Substitutions in a nanobody against NrdH-redoxin

The starting design is a 126-residue nanobody, modelled with its CDR3 loop lying along the surface of NrdH-redoxin from a Chloroflexota bacterium. Both the structures and the verdicts on whether a change helps, hurts or preserves binding come from computation, not measurement.

Target sequence: MNNSDIKFYTATWCGYCQSLKAFMDRNEINYSSFDIDENPDKIDDLYKYQNGGRTIPMLVYSDDDHQVNPKPNDVLKKIQSLN

Starting design: QVQLQESGGGLVQAGGSLRLSCAASGNISSIHIMGWYRQAPGKERELVASIASSGKTYYADSVKGRFTISRDNAKNTVYLQMNSLKPEDTAVYYCAAFEFRFLSGSSRAAEITIYWGQGTQVTVSS

Here is the predicted structure of the unmutated complex.
């Protein structure tokens, strides 16, 4: 699915990030991970999308829309809207 | 609150070296990453190097092989050894410390707060 080119901002120590990851894996949602411990430069992306916030998890979709700390149903709804 | 005290900036000729230091004090128990940003005139601030509490390091491509970040945990101090300096390295260098806080409740999202030093000027003359 071309609409599944999702950027996932995460960290291994973030419990909800891992829960969201497990959800996306179960539903075969494609994403590229940006672990902030491995990619601390990507913290600036958090600031840009969130107008000064730096909260993880964050998803960025192919249309450059973003979600912060999303519920699973909101993720599915967004992906469906892109198809 | 976290306080960051930088030192070691100055004027140096191209090819020279400088060593920056940043000492952290205050409530530092939640600081996970420390590092250095720089901002040249007319440019956006960019992350130059960082070191996590795990020891993992990051370097911007423009400084790999020339800059080395290190940490003295006993002093809560990070150092940036800058070798083979170029005029393009001229910038204000800012120490940064990243505090990670969990939003209320278990297994919650996490928020990152950045504390900044006042900046130290590094000028590399040709």
């Amino acid at each position: 699915m071309n609409n599944s080119d999702i950027k996932f901002y995460t960290a291994t120590w973030c419990g909800y990030c891992q829960s969201l990851k497990a959800f996306m894996d179960r539903n075969e949602i494609n994403y590229s991970s940006f672990d902030i411990d491995e990619n601390p430069d990507k913290i600036d992306d958090l600031y840009k999308y969130q107008n000064g916030g730096r909260t993880i998890p964050m998803l960025v979709y192919s249309d450059d829309d973003h979600q912060v700390n999303p519920k699973p149903n909101d993720v599915l709804k967004k992906i469906q809207s892109l198809n | 609150q976290v306080q960051l005290q930088e030192s070691g900036g100055g004027l140096v000729q191209a090819g020279g070296s400088l060593r920056l230091s940043c000492a952290a004090s205050g409530n530092i128990s939640s600081i996970h990453i420390m590092g250095w940003y720089r901002q040249a005139p007319g440019k956006e601030r960019e992350l130059v190097a960082s070191i996590a509490s795990s020891g993992k390091t990051y370097y911007a491509d423009s400084v790999k092989g020339r800059f080395t970040i290190s940490r003295d945990n006993a002093k809560n101090t990070v150092y940036l050894q800058m070798n083979s300096l170029k005029p393009e390295d001229t910038a204000v260098y800012y120490c940064a410390a990243f505090e990670f806080r969990f939003l209320s409740g278990s297994s919650r999202a996490a928020e990152i707060t950045i504390y900044w030093g006042q900046g130290t000027q590094v000028t590399v003359s040709s």

Numbering is sequential along each chain, not an antibody scheme. In CDR3, F100 and F102 rest on the target's W13, while A110 and I112 form backbone hydrogen bonds with the target's I56 and R54. The binder's L47 and Y58 cover target helix residues P40 and D41, and its K56 makes a salt bridge with E38. Each step alters the current lead, initially this design.

What happens with Y to L at position 58 and F to I at position 100? The variant ranks lower. The binder's Y58, in CDR2, covered the target's P40 and D41, and its F100 touched W13 and I36. Both give way to smaller aliphatic groups that may cover less surface, but the variant has no reliable pose to confirm this.

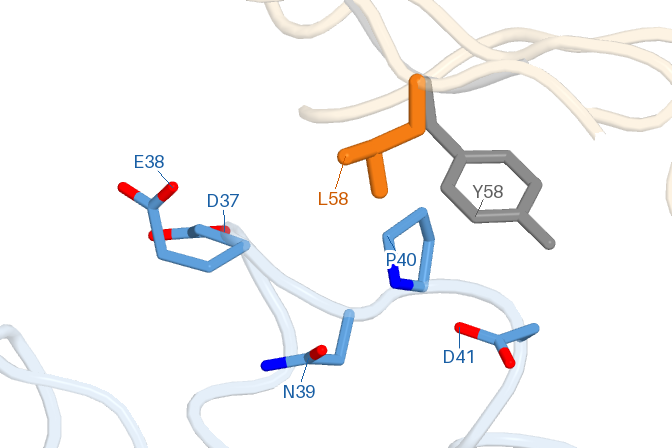
Y to L at position 58 near target P40 and D41, with the variant laid onto the earlier pose, the old side chain gray, the new one orange and target residues blue. Dashes in these pictures mark polar contacts in a single prediction; the discussion ignores those that don't recur across predictions.

How does the binder fare with S to E at position 50 and F to Y at position 100? It scores far below the current lead, and its placement is uncertain. The binder's S50 only grazed the target's P40, so glutamate may bring a negative charge close to acidic D37 and D41. The new tyrosine hydroxyl could also be awkward beside the target's W13 and I36.

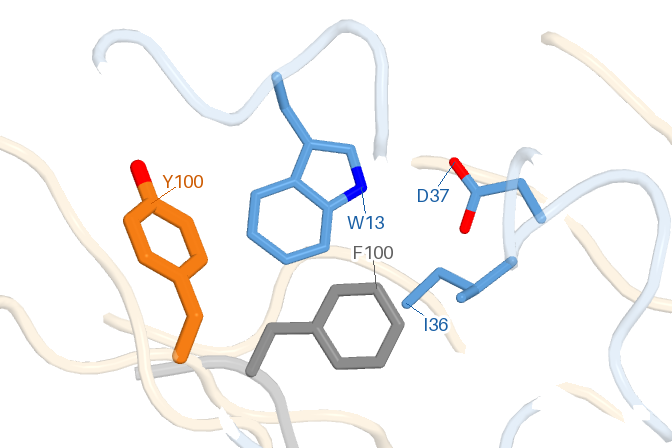
F to Y at position 100, with target W13, I36 and D37.

What about F to N at position 100 with F to H at position 102? The rank is about the same, so the current lead stays. Both new residues still meet the target's W13. Position 100 loses the target's I36, while the binder's A110 gains C14. Evidently W13 can accept polar neighbors in place of phenylalanines.

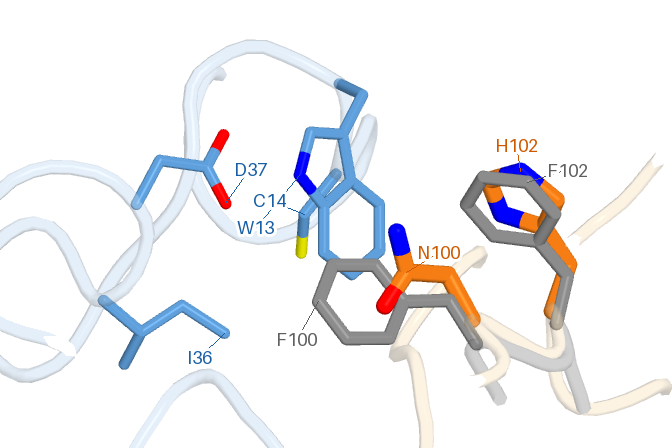
F to N at position 100 and F to H at position 102, with target W13, C14, I36 and D37.

What follows from F to W at position 102 and I to L at position 114? Predicted binding is essentially unchanged, and neither is kept. The larger ring shifts from the target's W13 to C14. Leucine, like isoleucine, lies against the target's R54, whose hydrocarbon stem can accommodate a nonpolar partner.

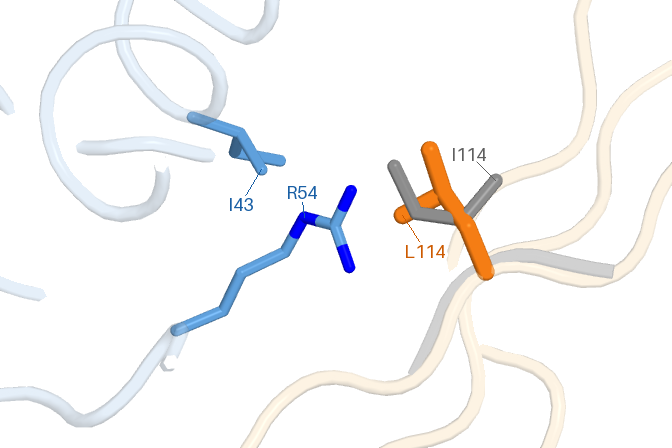
I to L at position 114, with target I43 and R54.

Where do S to L at position 107 and I to E at position 112 leave the design? It ranks far lower, with no dependable pose. The binder's S107 merely brushed the target's Y16, whereas I112 nestled against I36 and I43. Putting a carboxylate into that nonpolar patch is the likelier cost, though leucine may contribute.

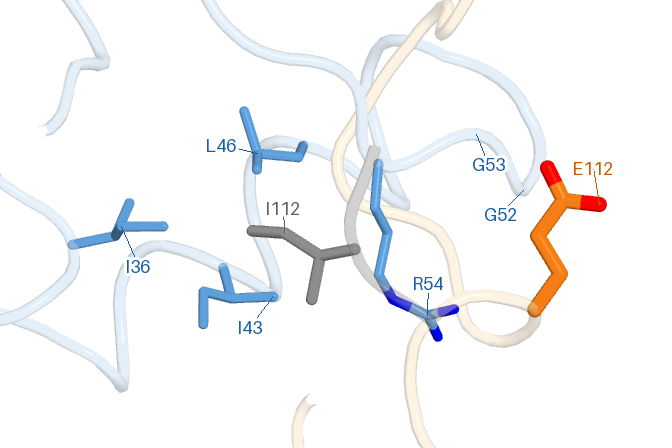
I to E at position 112 near target I36, I43 and R54, with the variant laid onto the earlier pose.

What is the effect of H to R at position 32 and A to D at position 109? Predicted binding is weaker. The binder's H32, in CDR1, sat at the edge of the target's W13, and A109 lay against N69. Both replacements are larger and charged and may fit poorly, but the new contacts cannot be placed with confidence.

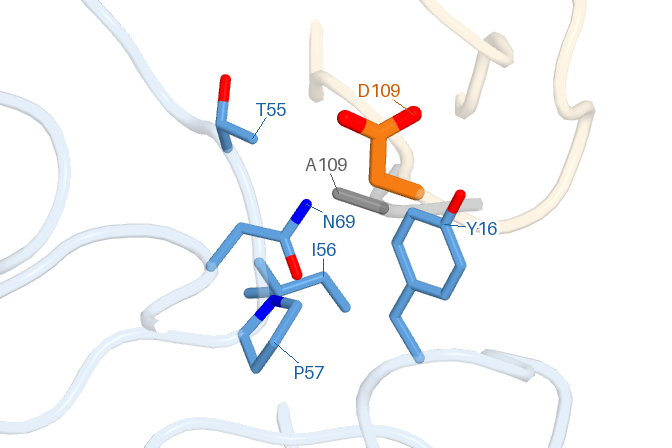
A to D at position 109, with target Y16, I56 and N69.

How do A to I at position 110 and I to E at position 112 compare? Together they score far below the current lead, without a trustworthy pose. These positions held the backbone bonds to the target's I56 and R54. Isoleucine might crowd the target's W13, but a second large drop with E112 points suspicion toward the glutamate.

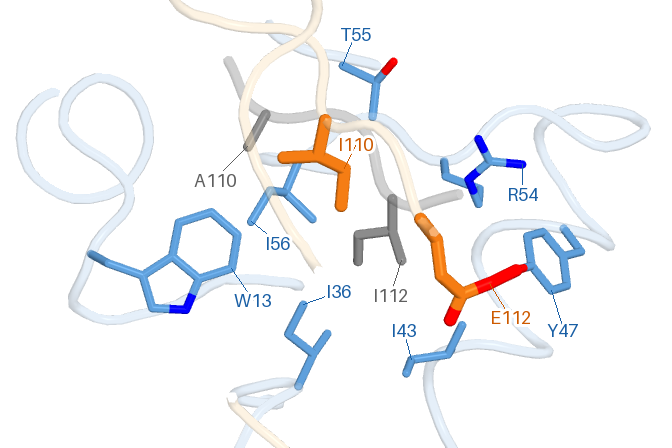
A to I at position 110 and I to E at position 112, with target W13, I36, I43, R54 and I56.

What comes of S to T at position 107 and I to V at position 112? The pair ranks lower, and the pose is unresolved. Valine is one carbon shorter and may fill the space by the target's I36 and I43 less well. Threonine's added branch near the target's Y16 could also matter.

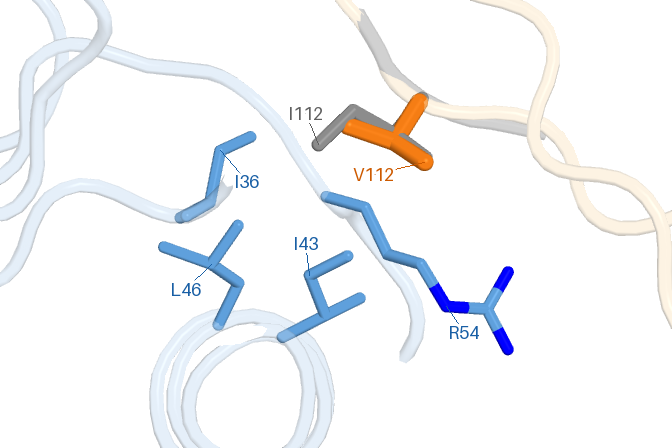
I to V at position 112, with target I36, I43, L46 and R54.

And L to V at position 103 with S to Q at position 107? The variant scores about level with the current lead, which stays. Position 103 loses its faint touch on the target's T55, while Q107 skims Y16, N69 and K71. Both side chains seem peripheral here.

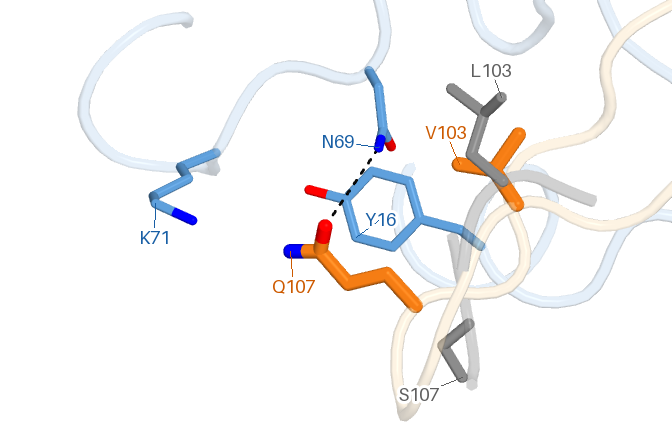
S to Q at position 107 and L to V at position 103 near target Y16, N69 and K71, with the old binder laid onto the new pose.

What do F to M at position 100 and A to G at position 109 do? Predicted binding is stronger, and this becomes the current lead. Flexible methionine keeps the contacts with the target's W13 and I36. Glycine trades firm contact with the target's N69 for light contact spread over C14, Y16, I56, P57 and N69, and the binder's H32 gains a hydrogen bond to W13. Removing a methyl may let the loop settle, though either substitution could be responsible.

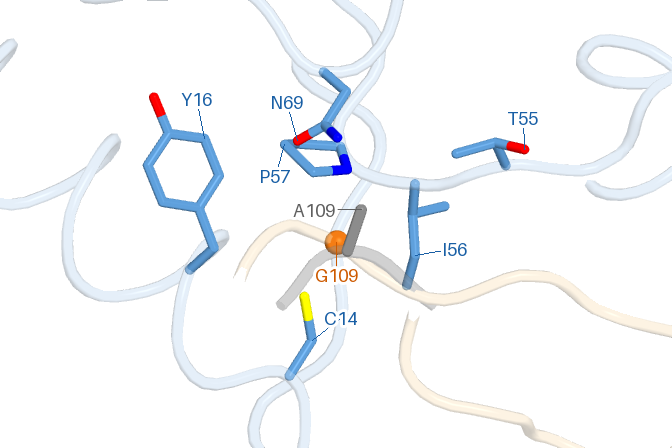
A to G at position 109, with target C14, Y16, I56, P57 and N69.

How does the design respond to G to H at position 109 and I to D at position 114? It ranks far lower and has no credible pose. Histidine puts a ring where glycine lay close along the target. Aspartate might seem a natural partner for the target's R54, but it removes the nonpolar contact isoleucine made there. Either could explain the fall.

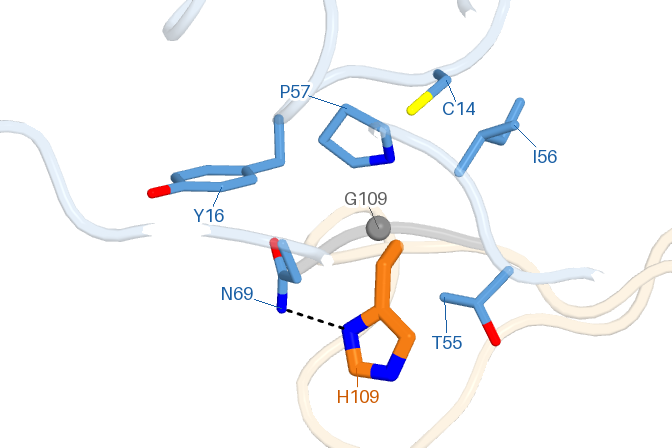
G to H at position 109, with target C14, Y16, I56 and N69.

What results from S to V at position 50 and F to I at position 98? The variant scores below the current lead. V50 presses more firmly on the target's P40, CDR3's I98 retains I43, and the binder's A110 gains contact with I56. However, the binder's H32 loses its bond to W13 and M100 loses I36, suggesting that local gains come with a poorer fit nearby.

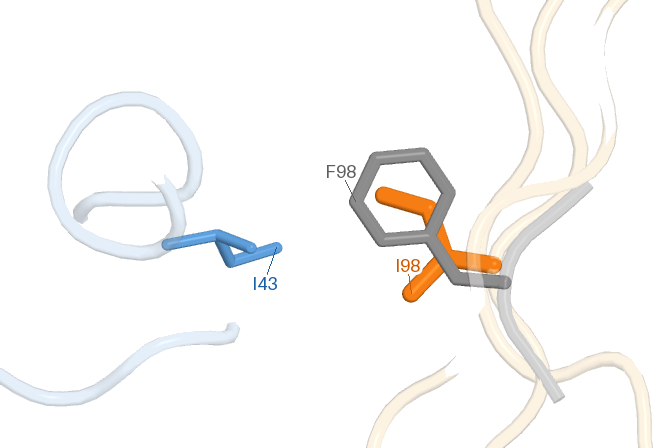
F to I at position 98, with target I43.

What about A to V at position 110 and E to K at position 111? This design ranks higher and becomes the current lead. Valine keeps the backbone bond to the target's I56 and reaches C14 as well as W13, plausibly filling spare room. Lysine, like the glutamate before it, only skirts the target's R54 and T55, so contacts reveal little about its role. The binder's L103 gains a backbone hydrogen bond to Y16, although H32 loses its bond to W13 and I112 loses I36.

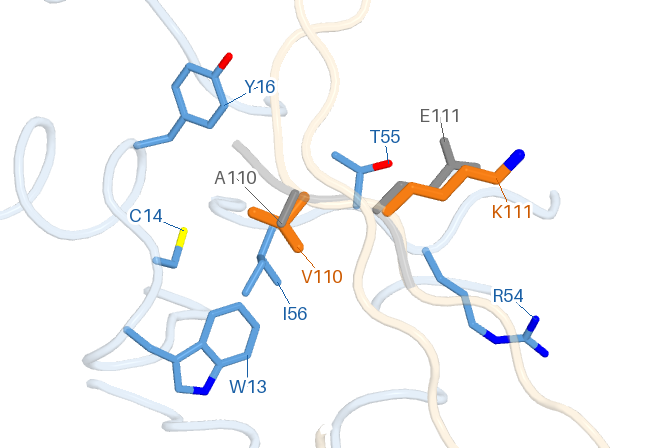
A to V at position 110 and E to K at position 111, with target W13, C14, R54, T55 and I56.

Where do A to N at position 52 and F to M at position 98 take the design? Predicted binding is far stronger, and both are carried forward. In CDR2, alanine simply touched the target's D37, whereas asparagine hydrogen-bonds to it. The binder's H32 now bonds to both D37 and W13, though F102 leaves W13. Methionine preserves contact with the target's I43. Giving the D37 carboxylate polar partners is a plausible cause, but methionine's share cannot be separated.

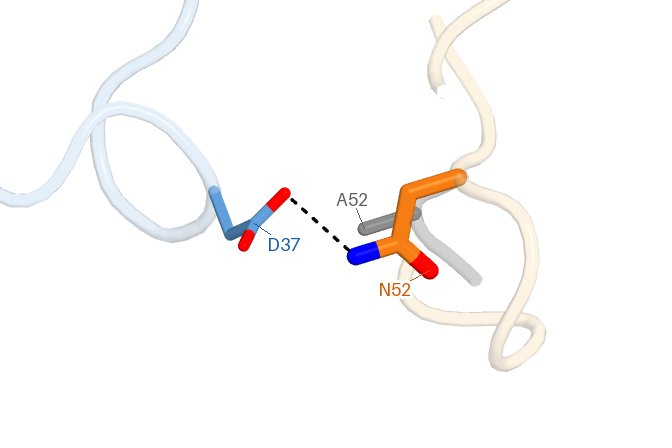
A to N at position 52, with target D37.

What happens with G to N at position 109 and V to G at position 110? The result scores far below the current lead. Asparagine leans on the target's Y16 and T55, while glycine keeps the backbone bond to I56 but gives up W13 and C14. The binder's F102 moves from Y16 to W13 and I112 regains I36, yet the bonds from H32 to W13 and N52 to D37 disappear. Shifting bulk from position 110 to 109 seems to unsettle the wider interface.

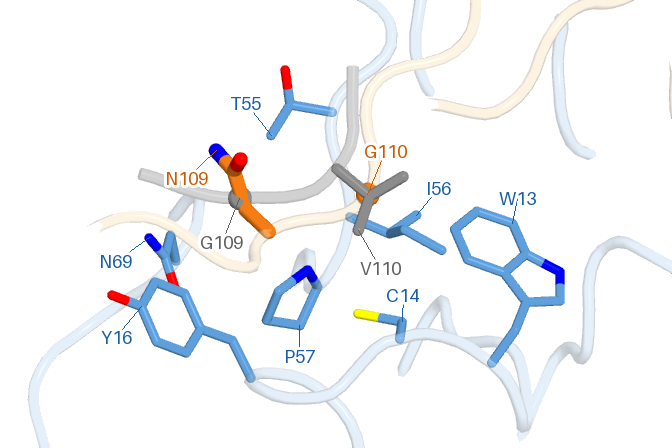
V to G at position 110 and G to N at position 109, with target W13, C14, Y16, T55 and I56.

How do L to R at position 103 and I to V at position 114 fare? The rank hardly moves, and the current lead stands. Arginine retains the backbone hydrogen bond to the target's Y16, consistent with the side chain mattering little, and valine still meets R54. The binder's R108 comes near the target's similarly charged K71, with no evident net penalty.

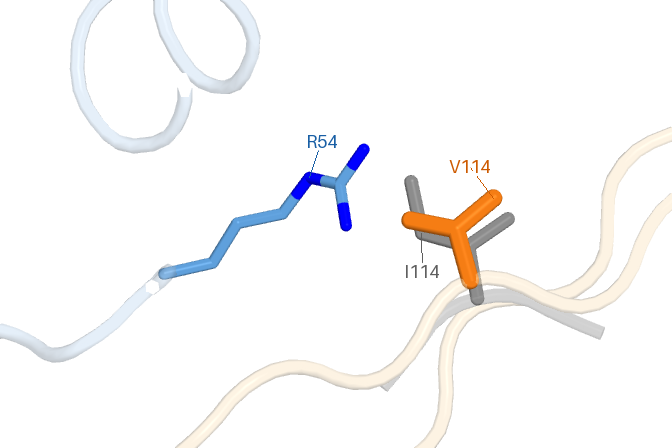
I to V at position 114, with target R54.

The best design overall carries N52, M98, M100, G109, V110 and K111. It ranks far higher than the starting design, and its interface is predicted with confidence.

Final design: QVQLQESGGGLVQAGGSLRLSCAASGNISSIHIMGWYRQAPGKERELVASINSSGKTYYADSVKGRFTISRDNAKNTVYLQMNSLKPEDTAVYYCAAMEMRFLSGSSRGVKITIYWGQGTQVTVSS

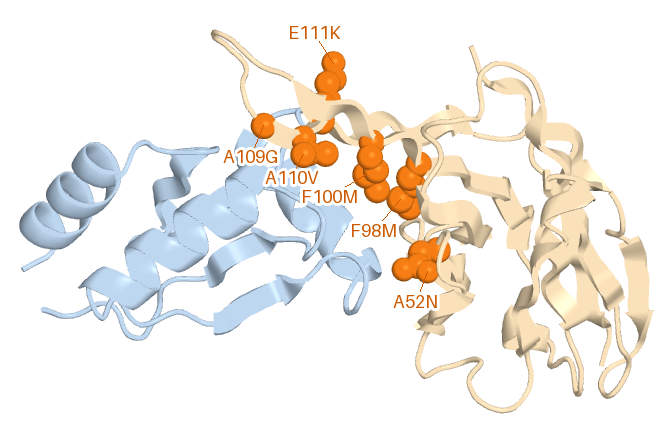
The final complex, with the target pale blue, the binder pale orange and side chains that differ from the start as orange spheres.

Since substitutions came in pairs, preferences at single positions are inferences. The predictions favor a CDR3 that bonds through its backbone to the target's I56 and R54, with glycine at binder position 109, valine at 110 against W13 and C14, and isoleucine at 112 against I43. They favor methionines at 98 and 100 over the target's I43, I36 and W13, and hydrogen-bonding residues at 32 and 52 for D37. The binder's L47, Y58 and K56 maintain the contacts with the target's P40, D41 and E38.

Position 114 accepts isoleucine, leucine or valine beside the target's R54, and positions 102 and 103 tolerate variety. The predictions disfavor pairs that introduce an acid at binder position 50, 112 or 114, put anything larger than alanine at 109, shorten 112, or strip the side chain from 110.